Variants of an antibody Fv against an HTH cro/C1-type domain-containing protein

The target is an HTH cro/C1-type domain-containing protein from Pseudomonadota: MDAGLAFGKILRERRKLAGLTQEKLALEADVQRNYVSLIERGVHQPTINVIFKLAAALKCQPSALIADVEAIANEAVET

The starting Fv, with its heavy (H:) and light (L:) chains each numbered sequentially, is: VH: QVQLVQSGAEVKKPGASVKVSCKAFGYTFTNYYMHWVRQAPGQGLEWVGWILLLNGRTNYAQKFQGRVTMTRDTSISTAYMELSRLRSDDTAVYYCARMYMKIDALNIWGQGTMVTVSS VL: DIQMTQSPSSVSASVGDRVTIACRASESEDSVFNWYQQRPGKAPQLLIYATSNLASGVPSRFSGSGSGTDFTLTINSLQPEDFATYYCQQYRDNISTFGGGTKLEIK

Backbone model:
């Protein structure tokens, strides 16, 4: 799976588990709400700095966020 | 061949615990979520929870919070589901199923493990 | 909590018939809808993912459609091997909710 798409899926999952709307996450991370939406849909990939902001807002380590992403990004392509 | 092979049937008394295993073959075990789904006799499918196999992070259905524990042993490509304080309405076939996140669907299922809880 | 209402709970049909099975979700935002087939005594198998995409090896007589909260599975020209129980599933943020199932029986 593309890493940007994987990041978007993991971001949405962790946001929902934290009970946050896209708007609340964006506010806590000091980013635009539309940018959170674009990241979750895999349209844009976050910068390293944005990954750190999002992790802080989610109250998790950036490394934990990326570890989840690594797991699902390495899925085999099914035929 | 990609497949999931589960442990054999179990008969338990109320109040006991059961631990079902699910061994993966033919793919990289840790690159997936593993879901657990149960089915009481003559009934529909009920989601129990998932485990992210790389790091062990879990999410359980609210109904099972406090009674279910999902773990894995990556060295033998095996996932586990343990259900405690069993009661008769826990009698069901328990399935493990691999989530393919690219399509958001459970695309590989184990054969199921029958757990019978009776006095 | 998301709830899935599946209808009918059973249907009796003949080989060659067209059968339609319906599912309604209580919510649809950020959701994926899938269908599974379970033959008697067997594990479920993925049939349709993301509303309308056939899983690998699934015959073209199966089709899925829907939008919003309403989804359908259609079997055109029913075959003997299609007598099974069918489950819809909503997948939302890694939480799975299954419909109650539809048992498809020979007349």
């Amino acid at each position: 799976m593309d890493a940007g798409l994987a990041f978007g899926k993991i971001l949405r999952e962790r946001r929902k588990l934290a009970g946050l709307t896209q708007e609340k996450l964006a506010l806590e991370a000091d980013v635009q709400r539309n940018y959170v939406s674009l990241i979750e849909r895999g349209v844009h990939q976050p910068t390293i700095n944005v990954i750190f902001k999002l992790a802080a807002a989610l109250k998790c380590q950036p490394s934990a966020l990326i570890a989840d992403v690594e797991a699902i990004a390495n899925e085999a392509v099914e035929t | 061949q990609v497949q999931l092979v589960q442990s054999g049937a179990e008969v338990k008394k109320p109040g006991a615990s059961v631990k079902v295993s699910c061994k993966a073959f033919g793919y990289t075990f840790t690159n997936y979520y593993m879901h657990w789904v149960r089915q009481a006799p003559g009934q529909g499918l009920e989601w129990v929870g998932w485990i992210l196999l790389l790091n062990g992070r879990t999410n359980y259905a609210q109904k099972f919070q406090g009674r279910v524990t999902m773990t894995r042993d990556t060295s033998i490509s095996t996932a586990y589901m343990e259900l405690s304080r069993l009661r008769s309405d826990d009698t069901a076939v328990y399935y493990c199923a691999r989530m393919y996140m690219k399509i958001d669907a459970l695309n590989i299922w184990g054969q199921g493990t029958m757990v019978t809880v009776s006095s | 909590d998301i709830q899935m209402t599946q209808s009918p709970s059973s249907v009796s049909a003949s080989v060659g018939d067209r059968v339609t099975i319906a599912c309604r979700a209580s919510e649809s935002e950020d959701s994926v809808f899938n269908w599974y087939q379970q033959r008697p005594g067997k594990a479920p198998q993925l049939l349709i993912y993301a509303t309308s995409n056939l899983a690998s090896g699934v015959p073209s007589r199966f089709s899925g459609s829907g939008s919003g909260t309403d989804f359908t599975l259609t079997i055109n020209s029913l075959q003997p091997e299609d007598f099974a129980t069918y489950y819809c599933q909503q997948y939302r943020d890694n939480i799975s909710t299954f419909g109650g199932g539809t048992k498809l029986e020979i007349k």

All structures and effects on binding described here are computed predictions, not measurements.

Is the mutant with H:tyrosine 100 to histidine and L:aspartate 93 to glutamate predicted to be a stronger binder?

Result: No, it is predicted to be far weaker, and the starting design remains the incumbent, the best so far. There, H:Tyr100 lies against target Glu75 and Glu78 and hydrogen-bonds to the backbone of Ala76 and Glu78. L:Asp93 touches target Arg12 and Lys16, forming a salt bridge with the former. The mutant cannot be placed reliably on the target, and neither swap can be blamed alone.

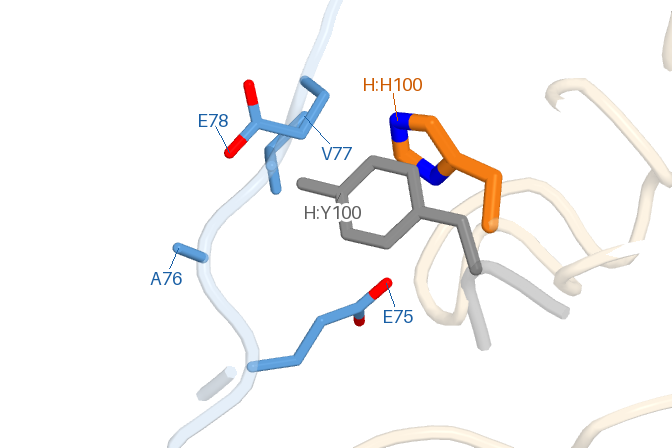
H:tyrosine 100 to histidine near target Glu75, Ala76 and Glu78, with the old side chain gray, the new one orange and the target's residues blue. Each close-up shows one of several predicted models, with close polar atoms joined by dashes; the text follows the consensus of the predictions, so the two can differ.

Is modelled complex formation favoured or disfavoured by H:arginine 57 to tyrosine together with L:aspartate 93 to tyrosine?

Result: Strongly disfavoured in the model, so the incumbent stays. H:Arg57 forms salt bridges with target Glu13 and Asp68, while L:Asp93 pairs with target Arg12. Neutral tyrosines cannot replace these charge pairs. That may explain the loss, though the mutant's position is uncertain and the two effects cannot be separated.

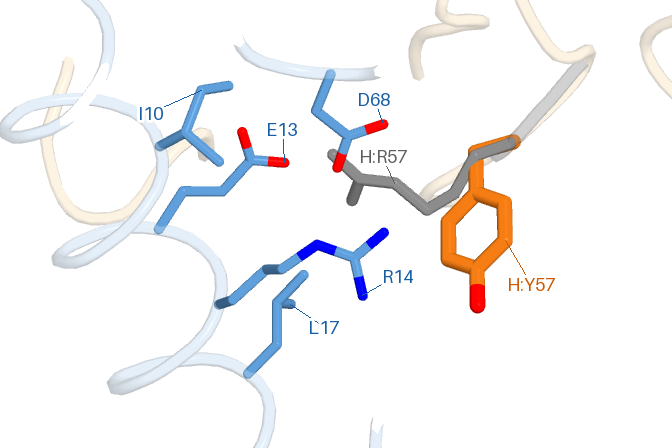
H:arginine 57 to tyrosine, overlaid on the incumbent's pose, near target Glu13, Arg14 and Asp68.

In your opinion, does H:tyrosine 32 to arginine push the predicted affinity up or down?

Result: The prediction goes down, and the swap is dropped. H:Tyr32 rests on target Glu75 and hydrogen-bonds to the backbone of Ala76. Arginine yields no dependable arrangement of the complex. The ring's fit seems to matter more here than a positive charge beside a glutamate.

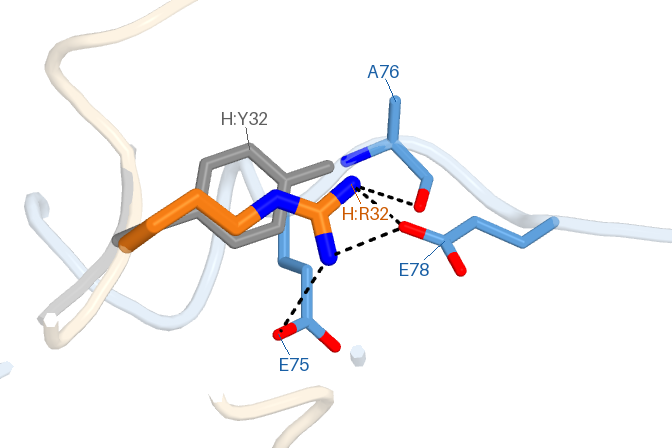
H:tyrosine 32 to arginine near target Glu75, Ala76 and Glu78.

Is H:leucine 54 to isoleucine, combined with H:lysine 102 to tyrosine, expected to be affinity-enhancing or affinity-reducing?

Result: Expected to be sharply reducing, so neither is kept. H:Leu54 touches target Ala71, and H:Lys102 hydrogen-bonds through its own backbone to target Glu75. The mutant has no trustworthy placement, and these modest original contacts do not explain so large a loss.

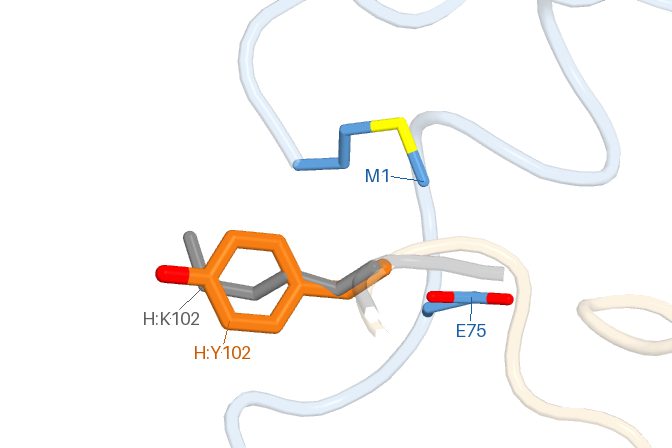
H:lysine 102 to tyrosine, overlaid on the incumbent's pose, near target Met1 and Glu75.

What do H:tyrosine 100 to aspartate and L:asparagine 94 to phenylalanine together do to computed binding?

Result: They impair computed binding, and the incumbent stands. Aspartate replaces the ring lying against target Glu75 and Glu78 with a like charge, while phenylalanine adds nonpolar bulk where L:Asn94 meets target Glu13. Either could be harmful, but the modelled complex is too uncertain to say which.

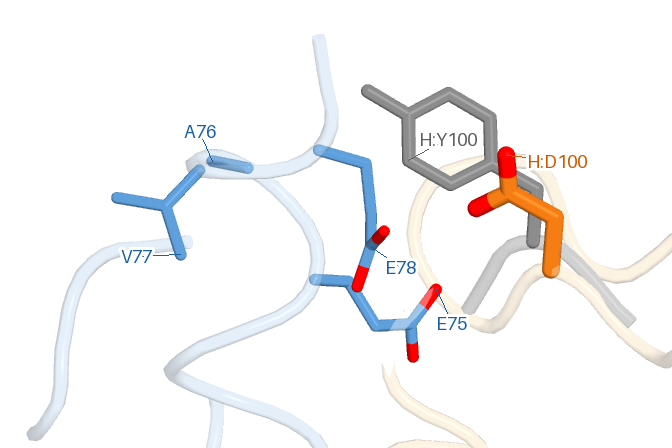
H:tyrosine 100 to aspartate near target Glu75, Ala76 and Glu78.

Does H:tyrosine 33 to arginine sacrifice predicted binding strength?

Result: Yes, predicted strength is sacrificed, so tyrosine stays. H:Tyr33 hydrogen-bonds to target Glu13 and sits against both Glu13 and Ile72. The mutant's contacts cannot be read with confidence. Arginine complements the glutamate's charge, but may be a poor substitute for a ring that serves a polar and a nonpolar neighbour at once.

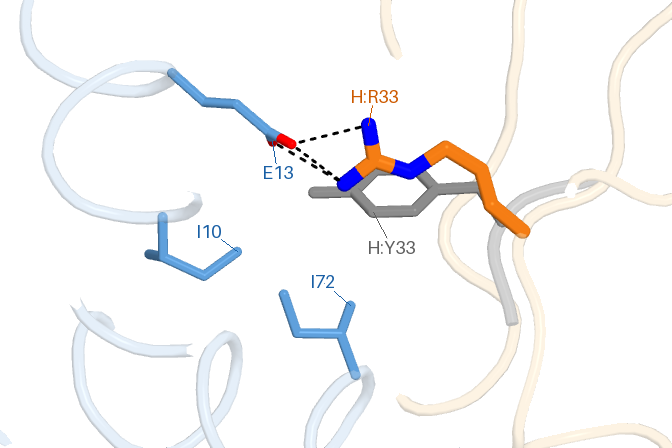
H:tyrosine 33 to arginine near target Ile10, Glu13 and Ile72.

Is the H:leucine 52 to phenylalanine mutant predicted to be a stronger binder?

Result: Yes, it is predicted to be far stronger and becomes the incumbent. In this CDR-H2 position, leucine meets only target Asp68, whereas phenylalanine also reaches Ala71 and Ile72. The larger ring probably covers a nonpolar patch of the helix more fully. Elsewhere, H:Arg57 and H:Asn59 gain contact with target Leu17, and H:Asn31 takes over from H:Leu54 against target Ala71. L:Arg92 also no longer lies near the like charge of target Lys16.

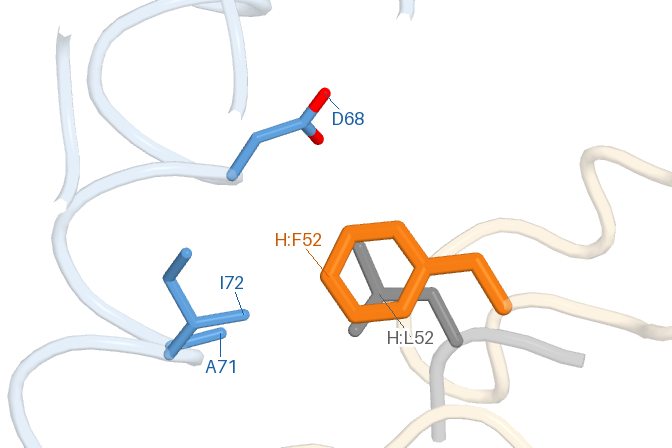
H:leucine 52 to phenylalanine near target Asp68, Ala71 and Ile72.

Is modelled complex formation favoured or disfavoured by L:aspartate 30 to tyrosine?

Result: Disfavoured in the model, and the swap is set aside. In the incumbent, L:Asp30 of CDR-L1 lies against target Arg12 and forms a salt bridge with it. Tyrosine only grazes that arginine, so the missing charge pair is a likely cause. H:Asn31 also loses its packing against target Asn74.

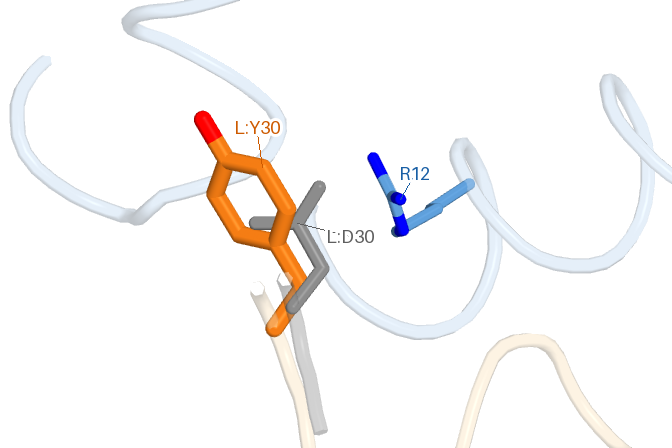
L:aspartate 30 to tyrosine near target Arg12.

Would you say H:asparagine 31 to leucine moves the predicted affinity up or down?

Result: Neither direction, by the prediction, so the incumbent is unchanged. H:Asn31 in CDR-H1 touches target Ala71 and Asn74 and hydrogen-bonds to the Asn74 backbone. Leucine gives up that bond but extends its contact to Glu75. Meanwhile, L:Ser56 gains a hydrogen bond to the backbone of target Thr79, and H:Lys102 loses its bond to target Glu75. The gains and losses may roughly cancel.

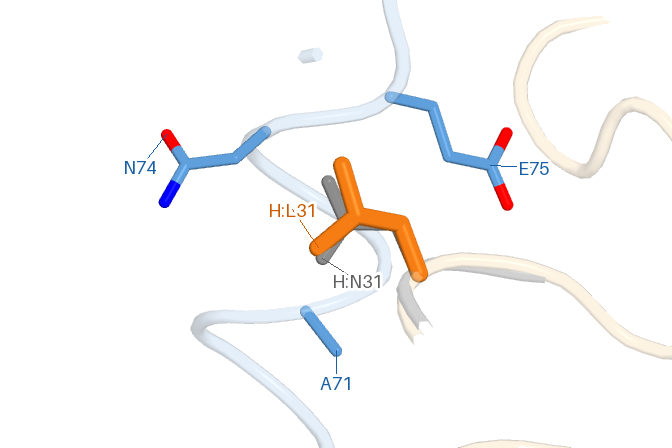
H:asparagine 31 to leucine near target Ala71, Asn74 and Glu75.

Is L:serine 56 to asparagine expected to enhance or reduce affinity?

Result: Expected to do neither, and serine is retained. L:Ser56 in CDR-L2 scarcely reaches target Thr79, while the longer asparagine hydrogen-bonds to its backbone. A bond to the last residue of the chain, which is probably mobile and exposed to water, may be worth little.

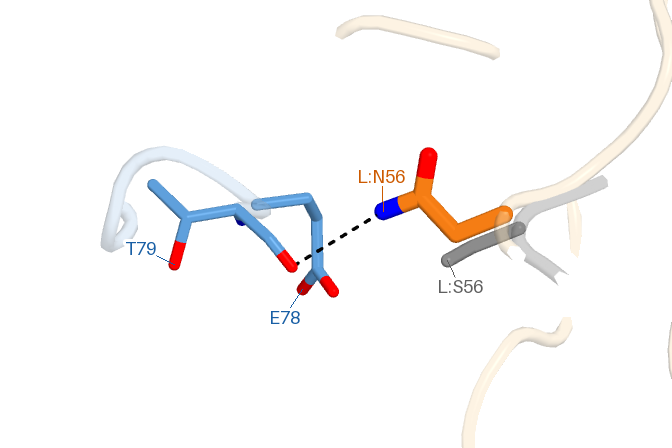
L:serine 56 to asparagine near target Glu78 and Thr79.

What do H:lysine 102 to arginine and L:alanine 55 to histidine together do to computed binding?

Result: They enhance computed binding, and both enter the incumbent. H:Arg102 in CDR-H3 keeps its backbone bond to target Glu75, adds hydrogen bonds to the backbone of Ala73 and Glu75, and leans on Met1. Hydrogen bonds also appear from H:Asn107 to target Glu78 and from L:Ser56 to the backbone of target Thr79. Neither L:Ala55 nor L:His55 contacts the target consistently. Arginine's extra hydrogen-bond donors offer a plausible explanation, but neither swap is tested alone, so the credit belongs to the pair.

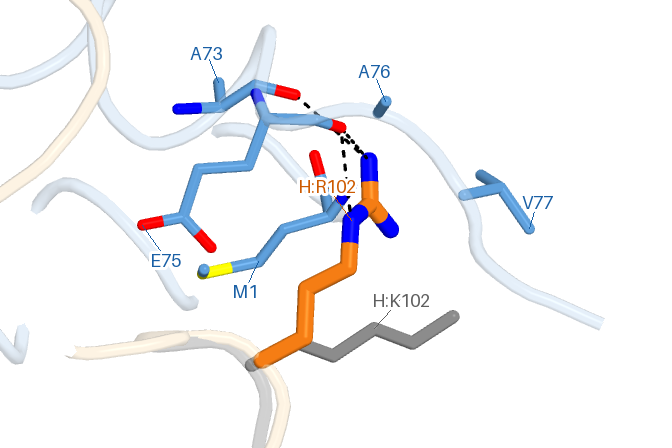
H:lysine 102 to arginine near target Met1, Ala73 and Glu75.

Does H:aspartate 104 to glutamine sacrifice predicted binding strength?

Result: Yes, predicted strength falls, and aspartate stays. H:Asp104 in CDR-H3 forms a salt bridge with target Lys9, which neutral glutamine merely brushes. H:Met101 also loses its backbone bond to Lys9 and its packing against target Glu75, and L:Ser56 lets go of target Thr79. The charge pair may help seat the whole loop.

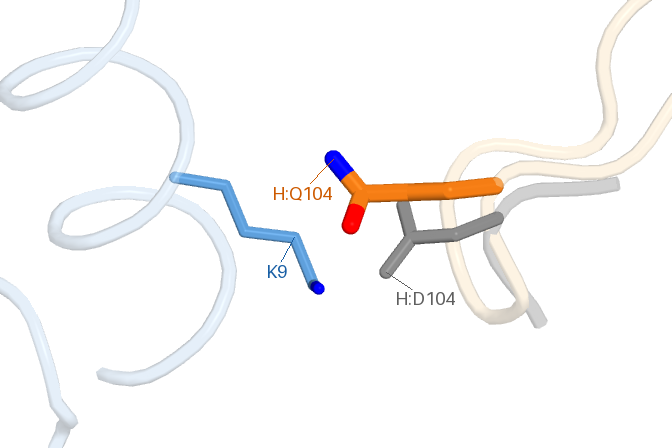
H:aspartate 104 to glutamine near target Lys9.

Is the H:asparagine 107 to valine mutant predicted to be a stronger binder?

Result: No, it is predicted to be weaker and is not kept. Valine's side chain cannot make asparagine's hydrogen bond to target Glu78 and finds no lasting contact of its own. Packing is also lost between H:Tyr100 and target Glu78, H:Asn31 and target Asn74, and H:Phe52 and target Ala71. This suggests that the polar bond steadies more than its immediate surroundings.

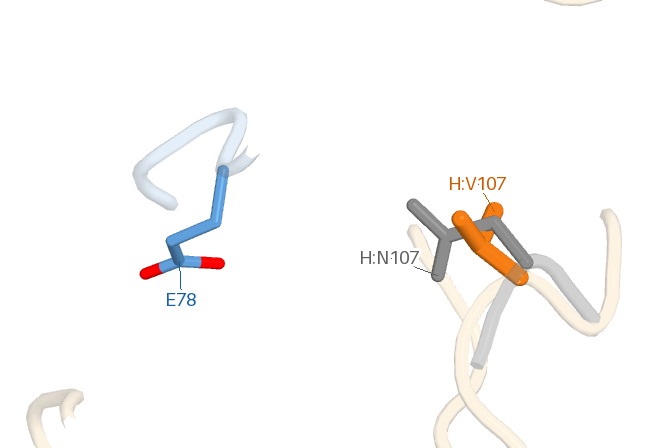
H:asparagine 107 to valine near target Glu78.

Is modelled complex formation favoured or disfavoured by H:methionine 99 to aspartate?

Result: Heavily disfavoured in the model, so the incumbent holds. H:Met99 makes only glancing contact with target Glu75, and the mutant settles into no convincing position, so direct contacts do not explain the drop. Methionine may support the shape of CDR-H3, or aspartate may be repelled by the target's nearby glutamates.

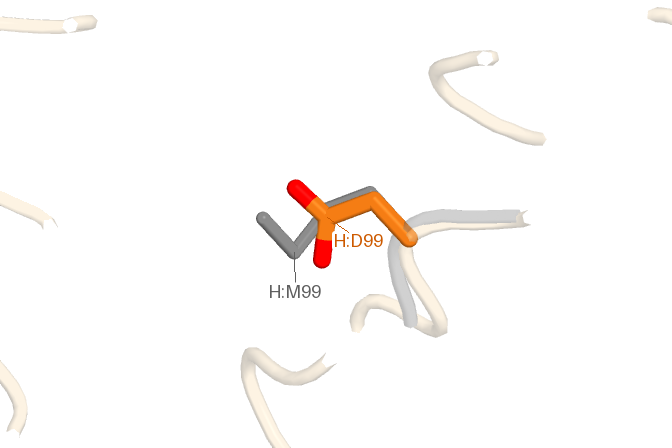
H:methionine 99 to aspartate, overlaid on the incumbent's pose, with no target residue close enough to be drawn.

Do you think H:tryptophan 50 to tyrosine pushes the predicted affinity up or down?

Result: The prediction goes up, and this mutant becomes the incumbent. H:Trp50 in CDR-H2 rests against target Glu13 and Leu17. Tyrosine gives up Leu17 but stays against Glu13 and adds a hydrogen bond to it. That bond appears to outweigh the lost packing, which includes H:Phe52 on target Ala71 and H:Met101 on target Ile72.

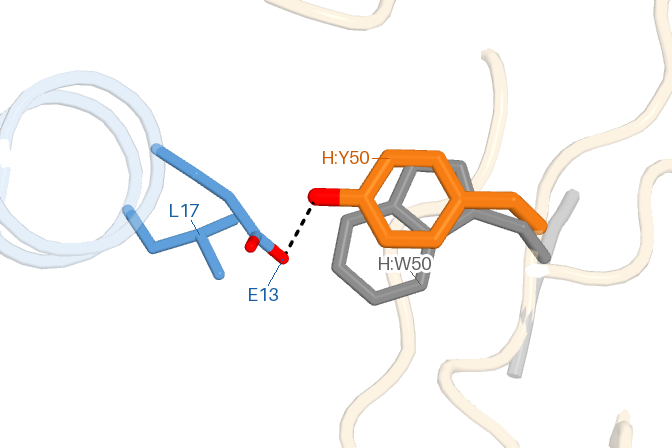
H:tryptophan 50 to tyrosine near target Glu13 and Leu17.

The best design overall carries H:leucine 52 to phenylalanine, H:lysine 102 to arginine, L:alanine 55 to histidine and H:tryptophan 50 to tyrosine. It is predicted to bind far better than the start, and its sequence is: VH: QVQLVQSGAEVKKPGASVKVSCKAFGYTFTNYYMHWVRQAPGQGLEWVGYIFLLNGRTNYAQKFQGRVTMTRDTSISTAYMELSRLRSDDTAVYYCARMYMRIDALNIWGQGTMVTVSS VL: DIQMTQSPSSVSASVGDRVTIACRASESEDSVFNWYQQRPGKAPQLLIYATSNLHSGVPSRFSGSGSGTDFTLTINSLQPEDFATYYCQQYRDNISTFGGGTKLEIK

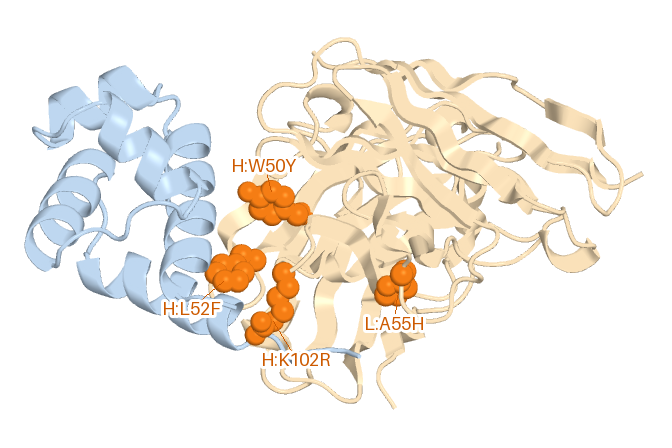
The whole final complex, with the target pale blue, the binder pale orange and the side chains that differ from the start as orange spheres.

Against the target's helices, the predictions favour aromatic rings matched to their neighbours: H:Phe52 over target Asp68 and Ile72, and H:Tyr33 and H:Tyr50 offering hydroxyls to target Glu13. Around these they favour complementary charges, with H:Asp104 at target Lys9 and acidic light-chain residues facing target Arg12 and Lys16. L:Asp30 is preferred to tyrosine, although L:Asp93 makes the light chain's salt bridge in the final complex, to Lys16. H:Arg57 bridges target Glu13 and Asp68 but, like L:Asp93, is never changed alone.

Along the target's acidic tail, the favoured design combines packing with hydrogen bonds. H:Tyr32, H:Tyr100 and H:Arg102 hold the target backbone, while H:Arg98 and H:Asn107 engage target Glu78. H:Asn31 and L:Ser56 tolerate the swaps tried, without benefit. The predictions argue against trading the CDR-H1 tyrosines for arginine, removing salt bridges, replacing H:Asn107 with valine, or putting aspartate in place of H:Met99, however little that residue touches the target.